# Mutating a helical minibinder against a Dokdonella NTF2 family protein

The starting design was a 76-residue helical minibinder that lay against its target mainly through its third helix. The target was a nuclear transport factor 2 (NTF2) family protein from Dokdonella, and the sequence used may represent a single domain.

Target sequence: MAFVLLSTLAACARVPDAKAIRSTIQAMAAAAEARRTGEVLDHVAADFTGNGGEFDRSALERLLRARVLAAQSLGVSIGDVEVELDGSRAIARFDVTLTDGSGRWLPDRRAVLRMTTGWRREGRGWLCYNANWAQR

Starting binder sequence: MSEEEYEEALKPFEAFLKEMEEAVKKDYGPLVKELYEIIRELFEKLKRTGSKNVAWQASIYADAFIKAVKLAKAAQ

A model of the two together, with the target as the first chain:
């Protein structure tokens, strides 16, 4: 009886951490497209920094809220996400393709950013505490 | 960006900055002023770096500025 129960529990194993991080990244992309600023920020650490400290959580919030105000459509496509786990921390690397429905200001209405992101486990989830990106 | 694409991106921003200065003088409130300062700083950074990422950010705030002015006018 105990062996059958243990085998059954093992067959119902929880989602691996790498899959959880990939799902979180996809959820953030969807929230950004839907202009749900709070849902994006829910996955961002209070001490978040980007691009060597030039960008922080409040700068990210301002940018997201400016997008909401502008009411312009935004396409967010996430490429393959490579995850490296190290205990309660992880690094995720992926491309983000951003498409702007406006075209008003840029001759190129599409941008591809190579993202390198740092994650830490907090409670039952994962928070992004660092991001660096470069134009591809 | 190619040099040609970069130069073409700068022209509309320069023209738009001049229009924004006129709107700020009309005092459409603190949001319009704040957006102007953000855009101006990003434009100076764009001139220094030629960064597509900076241009993309500036374009977002520029669209927000246009909308903020429209909303302020509608409230008057």
């Amino acid at each position: 009886m105990a062996f059958v129960l243990l085998s059954t529990l093992a067959a119902c194993a929880r989602v691996p951490d790498a899959k959880a991080i990939r799902s979180t990244i996809q959820a953030m992309a969807a929230a950004a497209e839907a202009r749900r600023t709070g849902e994006v920020l829910d996955h961002v650490a209070a001490d978040f920094t980007g691009n060597g400290g030039e960008f922080d959580r409040s700068a990210l919030e301002r940018l997201l809220r400016a997008r909401v105000l502008a009411a312009q459509s935004l396409g967010v496509s996430i490429g393959d996400v490579e995850v490296e786990l190290d205990g309660s921390r992880a690094i995720a690397r992926f491309d983000v393709t951003l498409t702007d429905g406006s075209g008003r200001w840029l001759p190129d209405r599409r941008a591809v950013l190579r993202m390198t992101t740092g994650w830490r486990r907090e409670g039952r989830g994962w928070l992004c505490y660092n991001a660096n990106w470069a134009q591809r | 960006m190619s040099e040609e694409e970069y130069e073409e991106a700068l022209k509309p921003f320069e023209a738009f900055l001049k229009e924004m200065e006129e709107a700020v003088k009309k005092d459409y409130g603190p949001l319009v002023k704040e957006l102007y300062e953000i855009i101006r700083e990003l434009f100076e950074k764009l001139k220094r770096t030629g960064s597509k990422n900076v241009a993309w950010q500036a374009s977002i705030y520029a669209d927000a500025f246009i909308k903020a002015v429209k909303l302020a006018k509608a409230a008057q």

All structures and binding changes described here were computed, and none was checked by experiment.

On binder helix 3, W56 nestled among target L74, L98, D100, L106 and A111, while binder Q57, I60, Y61, A64 and K67 lined the target helix running through L63, A66, R67 and L69. Target W105, on a loop, was surrounded by binder P12, F13 and F16 from helix 1 and S59, A62 and I66 from helix 3. Binder D63 formed a hydrogen bond to W105 and a salt bridge to target R104. Elsewhere, binder N53 hydrogen-bonded to target W133, and K45 on helix 2 paired with target E54.

Each variant was made from the current lead, initially the starting design, and compared with it. All mutations were in the binder.

## 1. I60D

The I60D mutation made predicted binding much weaker. The isoleucine, on helix 3, had rested against target L63, A66 and R67; with aspartate, no reliable bound arrangement emerged. Although the nearby arginine offered an opposite charge, burying a carboxylate beside leucine and alanine probably cost too much in lost hydration. The starting design remained the lead.

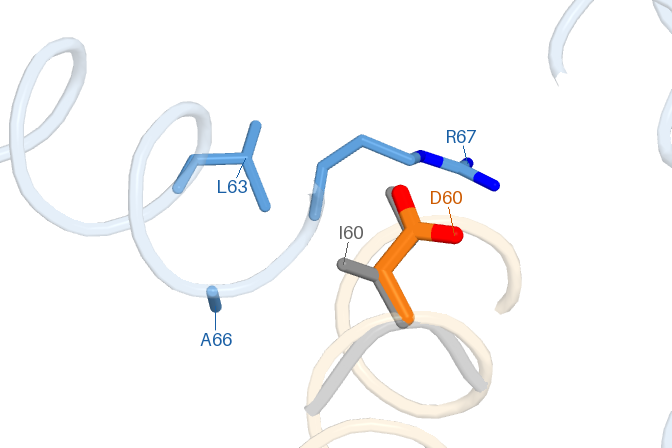
I60D beside target L63, A66 and R67, with the variant laid onto the earlier design's pose, the old side chain in gray, the new one in orange and target residues in blue. Dashes in these pictures mark polar contacts in a single prediction; the text goes by what most predictions agree on, which may be fewer bonds.

## 2. A62L and K67L

With A62L and K67L together, predicted affinity decreased sharply. On helix 3, binder A62 had touched target W105 and binder K67 had lain against target L69. The variant could not be placed on the target with confidence and was discarded. Leucine at position 62 may have crowded the tryptophan, but the effects of the two mutations could not be separated.

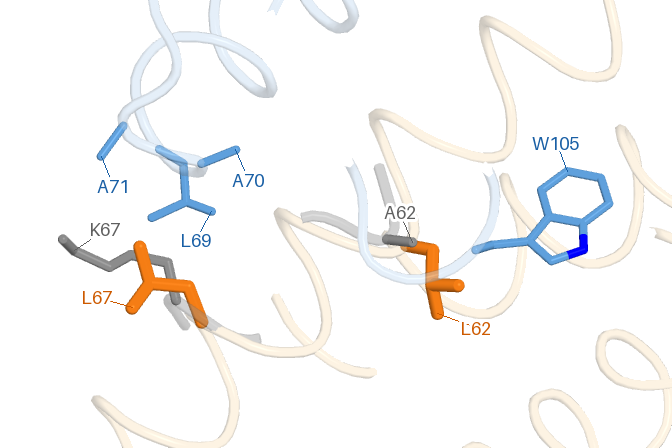
A62L and K67L with target L69, A70, A71 and W105.

## 3. Q57M

Q57M left predicted binding essentially unchanged. The glutamine on helix 3 had contacted target L63, and the flexible, nonpolar methionine reached both L63 and F55. Meanwhile, binder P12 lost its contact with target W105. The additional hydrophobic contact brought no net benefit, and Q57 was retained.

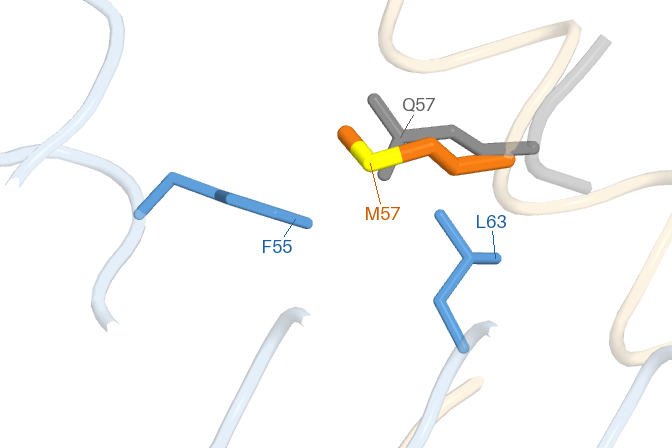
Q57M next to target F55 and L63.

## 4. K67R

The modelled interaction was about as strong with K67R as without it. Arginine lay against target L69 just as lysine had. Both residues have a hydrocarbon stretch leading to a positive tip, and that stretch was presumably what the leucine contacted. The lead kept its lysine.

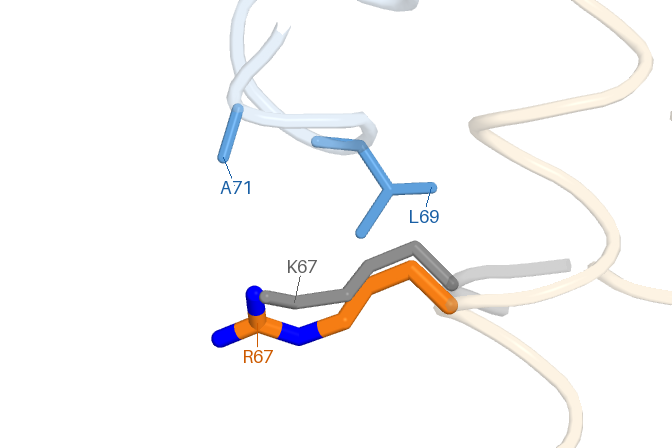
K67R near target L69 and A71.

## 5. A64K

Predicted binding became far weaker with A64K. The alanine's methyl group had fitted against target A66 and L69, where the two helices approached closely, whereas the lysine variant had no dependable pose. A long, charged side chain probably could not be accommodated in this tight, nonpolar space. The mutation was rejected.

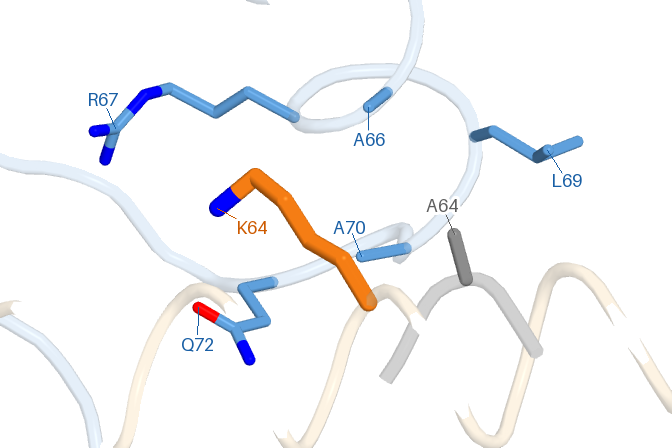
A64K among target A66, R67, L69, A70 and Q72.

## 6. I60H

I60H caused a large decrease in predicted affinity. As with aspartate, the isoleucine's fit against target L63, A66 and R67 gave way to an uncertain binding mode. Histidine is usually neutral, so charge alone was unlikely to explain both results. The site appeared to prefer a branched hydrocarbon to either polar replacement, and I60 stayed.

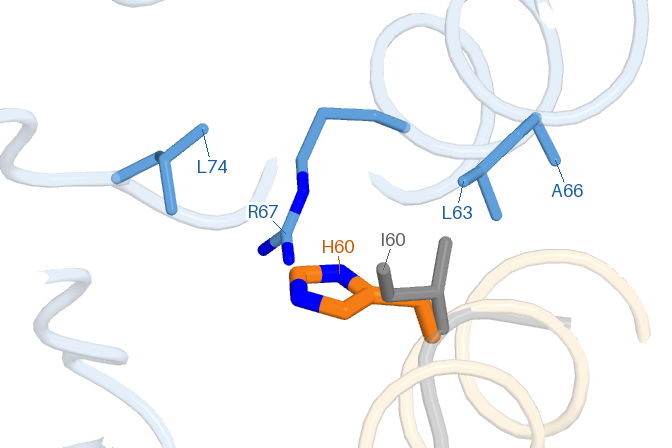
I60H with target L63, A66, R67 and L74, the variant laid onto the earlier design's pose.

## 7. P12R

With P12R, the modelled interaction got stronger. The proline on helix 1 had sat against target W105, while the arginine only brushed target R104, W105 and P107. The new firm contacts appeared elsewhere: binder K52 met target D108 and hydrogen-bonded to the backbone of target R110. Removing a proline, which cannot donate a backbone hydrogen bond, may have let the helix settle differently against the loop. This variant became the current lead.

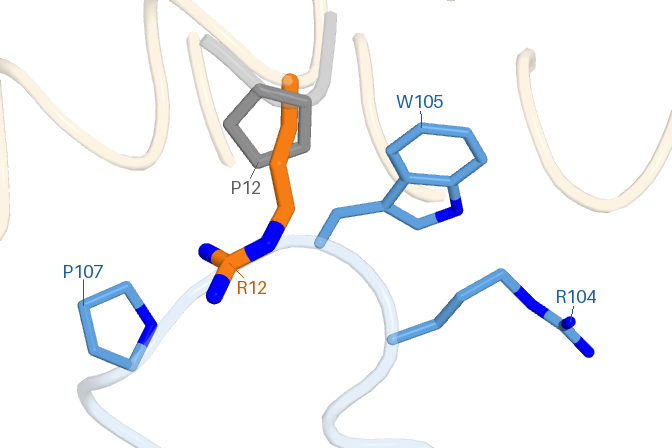
P12R beside target R104, W105 and P107.

## 8. R12W and L31A

Combining R12W with L31A made predicted binding much weaker. In the lead, binder R12 had grazed target R104, W105 and P107, and binder L31 on helix 2 had grazed target L69. No convincing complex was obtained for the variant. A bulky tryptophan might have obstructed the loop, or the shortened leucine might have loosened the binder's helical bundle; neither was tested alone. Both mutations were dropped.

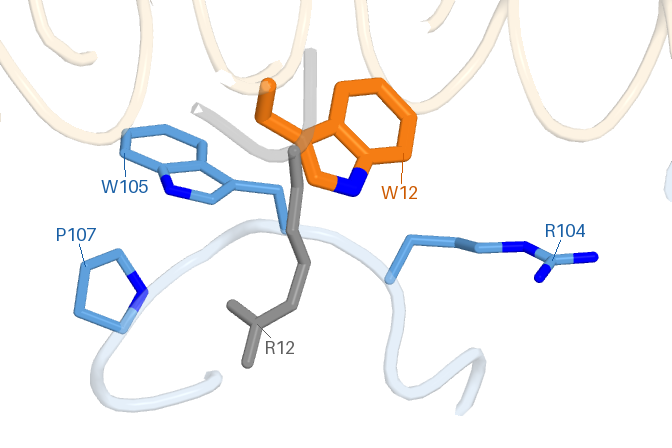
R12W near target R104, W105 and P107.

## 9. Q57E

Predicted affinity decreased with Q57E. Glutamine had packed against target L63, but glutamate made only glancing contact with F55 and L63, and a new contact between binder W56 and target R109 did not compensate. Since methionine had been tolerated here, the likely problem was a negative charge beside hydrophobic residues. The lead was unchanged.

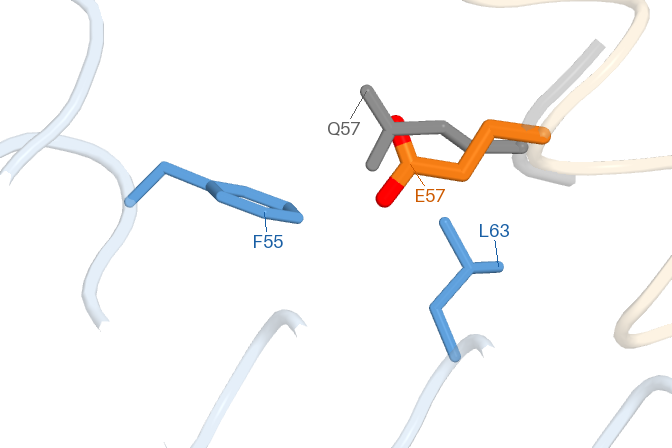
Q57E next to target F55 and L63.

## 10. F13Y

F13Y weakened the modelled interaction greatly. Tyrosine on helix 1 still lay against target W105, as phenylalanine had. However, binder K52 lost its contacts with target D108 and the R110 backbone, and binder Y61 lost contact with target R62. The added hydroxyl may have fitted poorly and shifted the binder as a whole. F13 was kept.

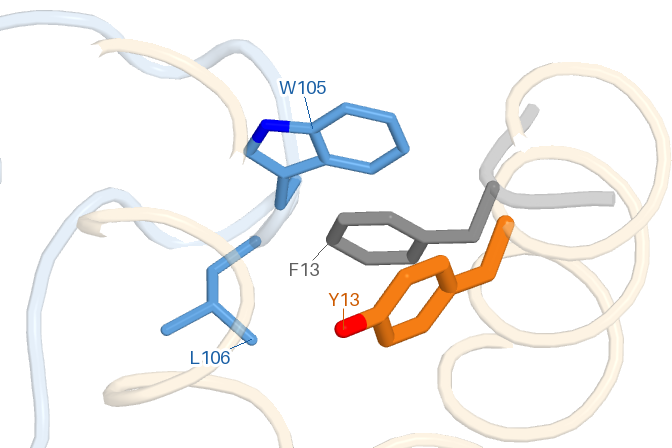
F13Y with target W105 and L106.

## 11. M1E

Predicted binding was weaker after the M1E mutation. The N-terminal methionine had rested on target P107, whereas glutamate found no lasting partner, and the hydrogen bond from binder K52 to the target R110 backbone disappeared. Glutamate was probably a poorer match for the nonpolar proline ring and may also have been repelled by nearby target D108. The lead retained M1.

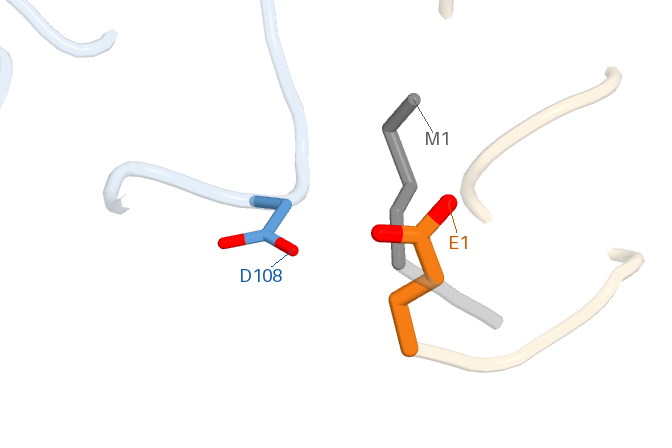
M1E near target D108, with the old binder laid onto the new pose.

## 12. F13V

F13V brought a steep decrease in predicted affinity. Unlike phenylalanine, valine made no persistent contact with target W105. Binder E5 also came away from target P107, and binder K52 from target D108 and R110. Valine was apparently too short and tyrosine too large or polar, suggesting a close fit for phenylalanine, which remained in the lead.

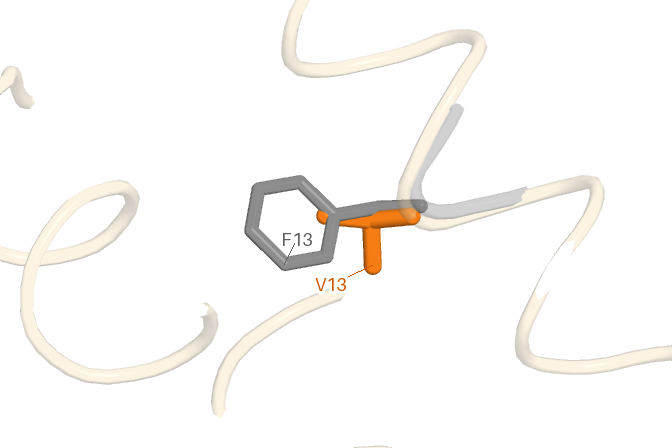
F13V, with the old binder laid onto the new pose and no target residue close enough to be drawn.

## 13. K18P

K18P increased predicted affinity. Neither lysine nor proline at this helix 1 position made sustained contact with the target. Earlier in the helix, however, binder E8 now met target P107, and binder R12 formed hydrogen bonds to the backbone of target G103 and R104. Proline often bends a helix, and a bend may have brought these residues closer to the loop. The variant, carrying P12R and K18P, became the current lead.

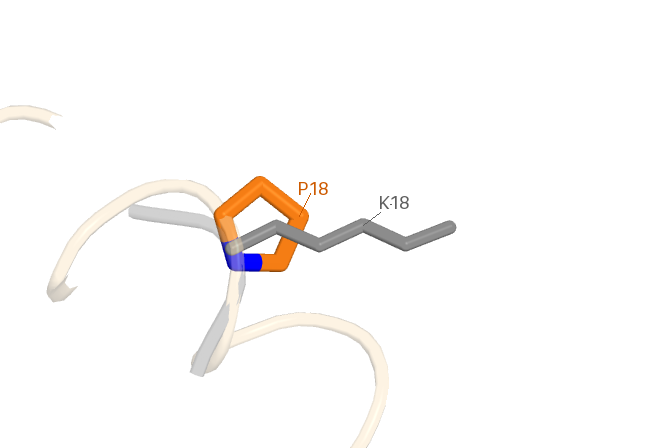
K18P, with no target residue close enough to be drawn.

## 14. E8L and A64G

The pair E8L and A64G made the modelled interaction far weaker. Leucine at binder position 8 preserved the contact with target P107. Glycine at position 64 only skimmed target A66, L69 and A70, where alanine had sat firmly against A66 and L69. Binder D63 also came close to the like-charged target D100. Glycine's missing methyl group and low helix propensity offered a plausible explanation, but E8L could have contributed. Neither mutation was kept.

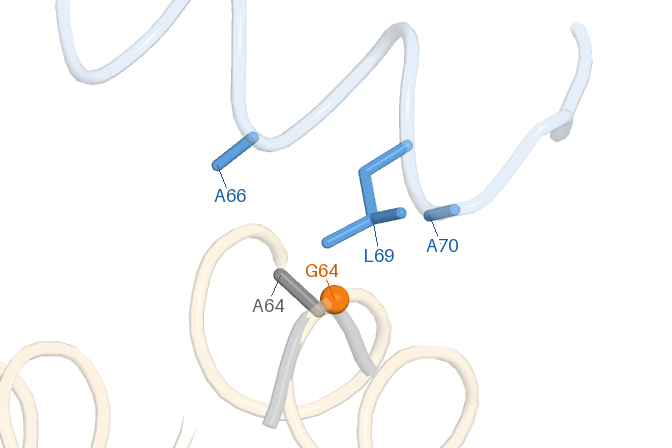
A64G facing target A66, L69 and A70.

## 15. A68I

Predicted affinity fell substantially with A68I. Both alanine and isoleucine at this helix 3 position made only marginal contact with target L69, so the contacts did not explain the loss. The larger, β-branched side chain may have disturbed the binder's own packing. The lead kept A68.

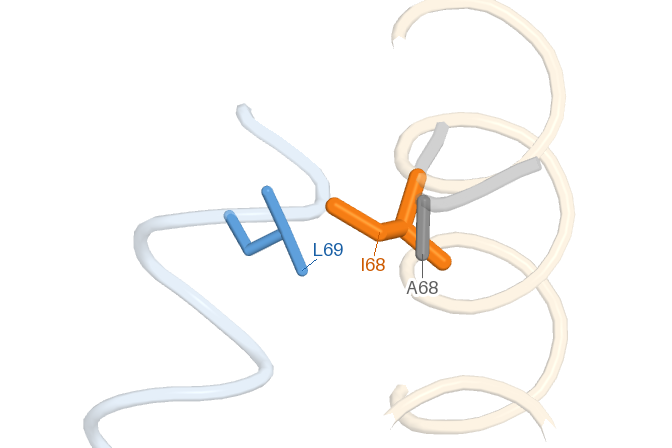
A68I near target L69.

## 16. Y36K and F43Y

With Y36K and F43Y, predicted binding became stronger. Both positions lay on helix 2, and neither engaged the target steadily before or after mutation. Any benefit was presumably indirect, perhaps through the binder's fold, and could not be assigned to either mutation alone. Both were carried forward into the new lead.

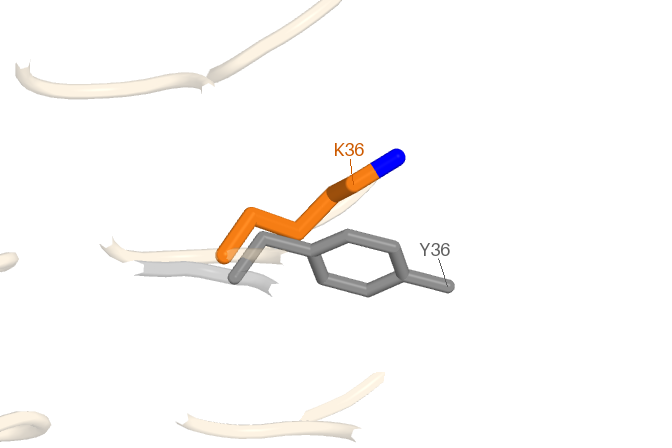
Y36K, with no target residue close enough to be drawn.

## The final design

The best design carried P12R, K18P, Y36K and F43Y. Its predicted binding was far stronger than that of the starting design, and its interface was modelled with confidence.

Final binder sequence: MSEEEYEEALKRFEAFLPEMEEAVKKDYGPLVKELKEIIRELYEKLKRTGSKNVAWQASIYADAFIKAVKLAKAAQ

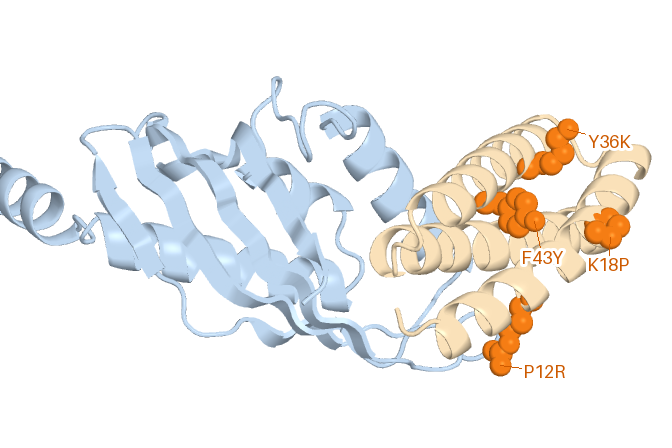
The final complex, with the target in pale blue, the binder in pale orange and the side chains that differ from the start as orange spheres.

## What the predictions favored for this target

Along the target helix, the predictions favored close, nonpolar packing: isoleucine at binder position 60 against target L63, A66 and R67, and alanine at position 64 against target A66 and L69. Position 57 accepted neutral glutamine or methionine, and position 67 accepted lysine or arginine.

Around target W105, they favored phenylalanine at binder position 13, supported by F16, A62 and I66. Arginine was preferred to proline at position 12 and, once P18 was present, hydrogen-bonded to the target loop's backbone. Binder K52 gained contacts with target D108 and R110 as predicted binding improved, and lost one or both in several weaker variants. Binder K45, N53, W56, Y61 and D63 also carried the interface, but were never mutated, so their preferences remained untested.

The predictions argued against polar residues at binder position 60, lysine at 64, glutamate at 1 or 57, tyrosine or valine at 13, and isoleucine at 68. Overall, they favored preserving the snug contacts of helix 3 and adjusting the helices around it, including at positions that did not touch the target.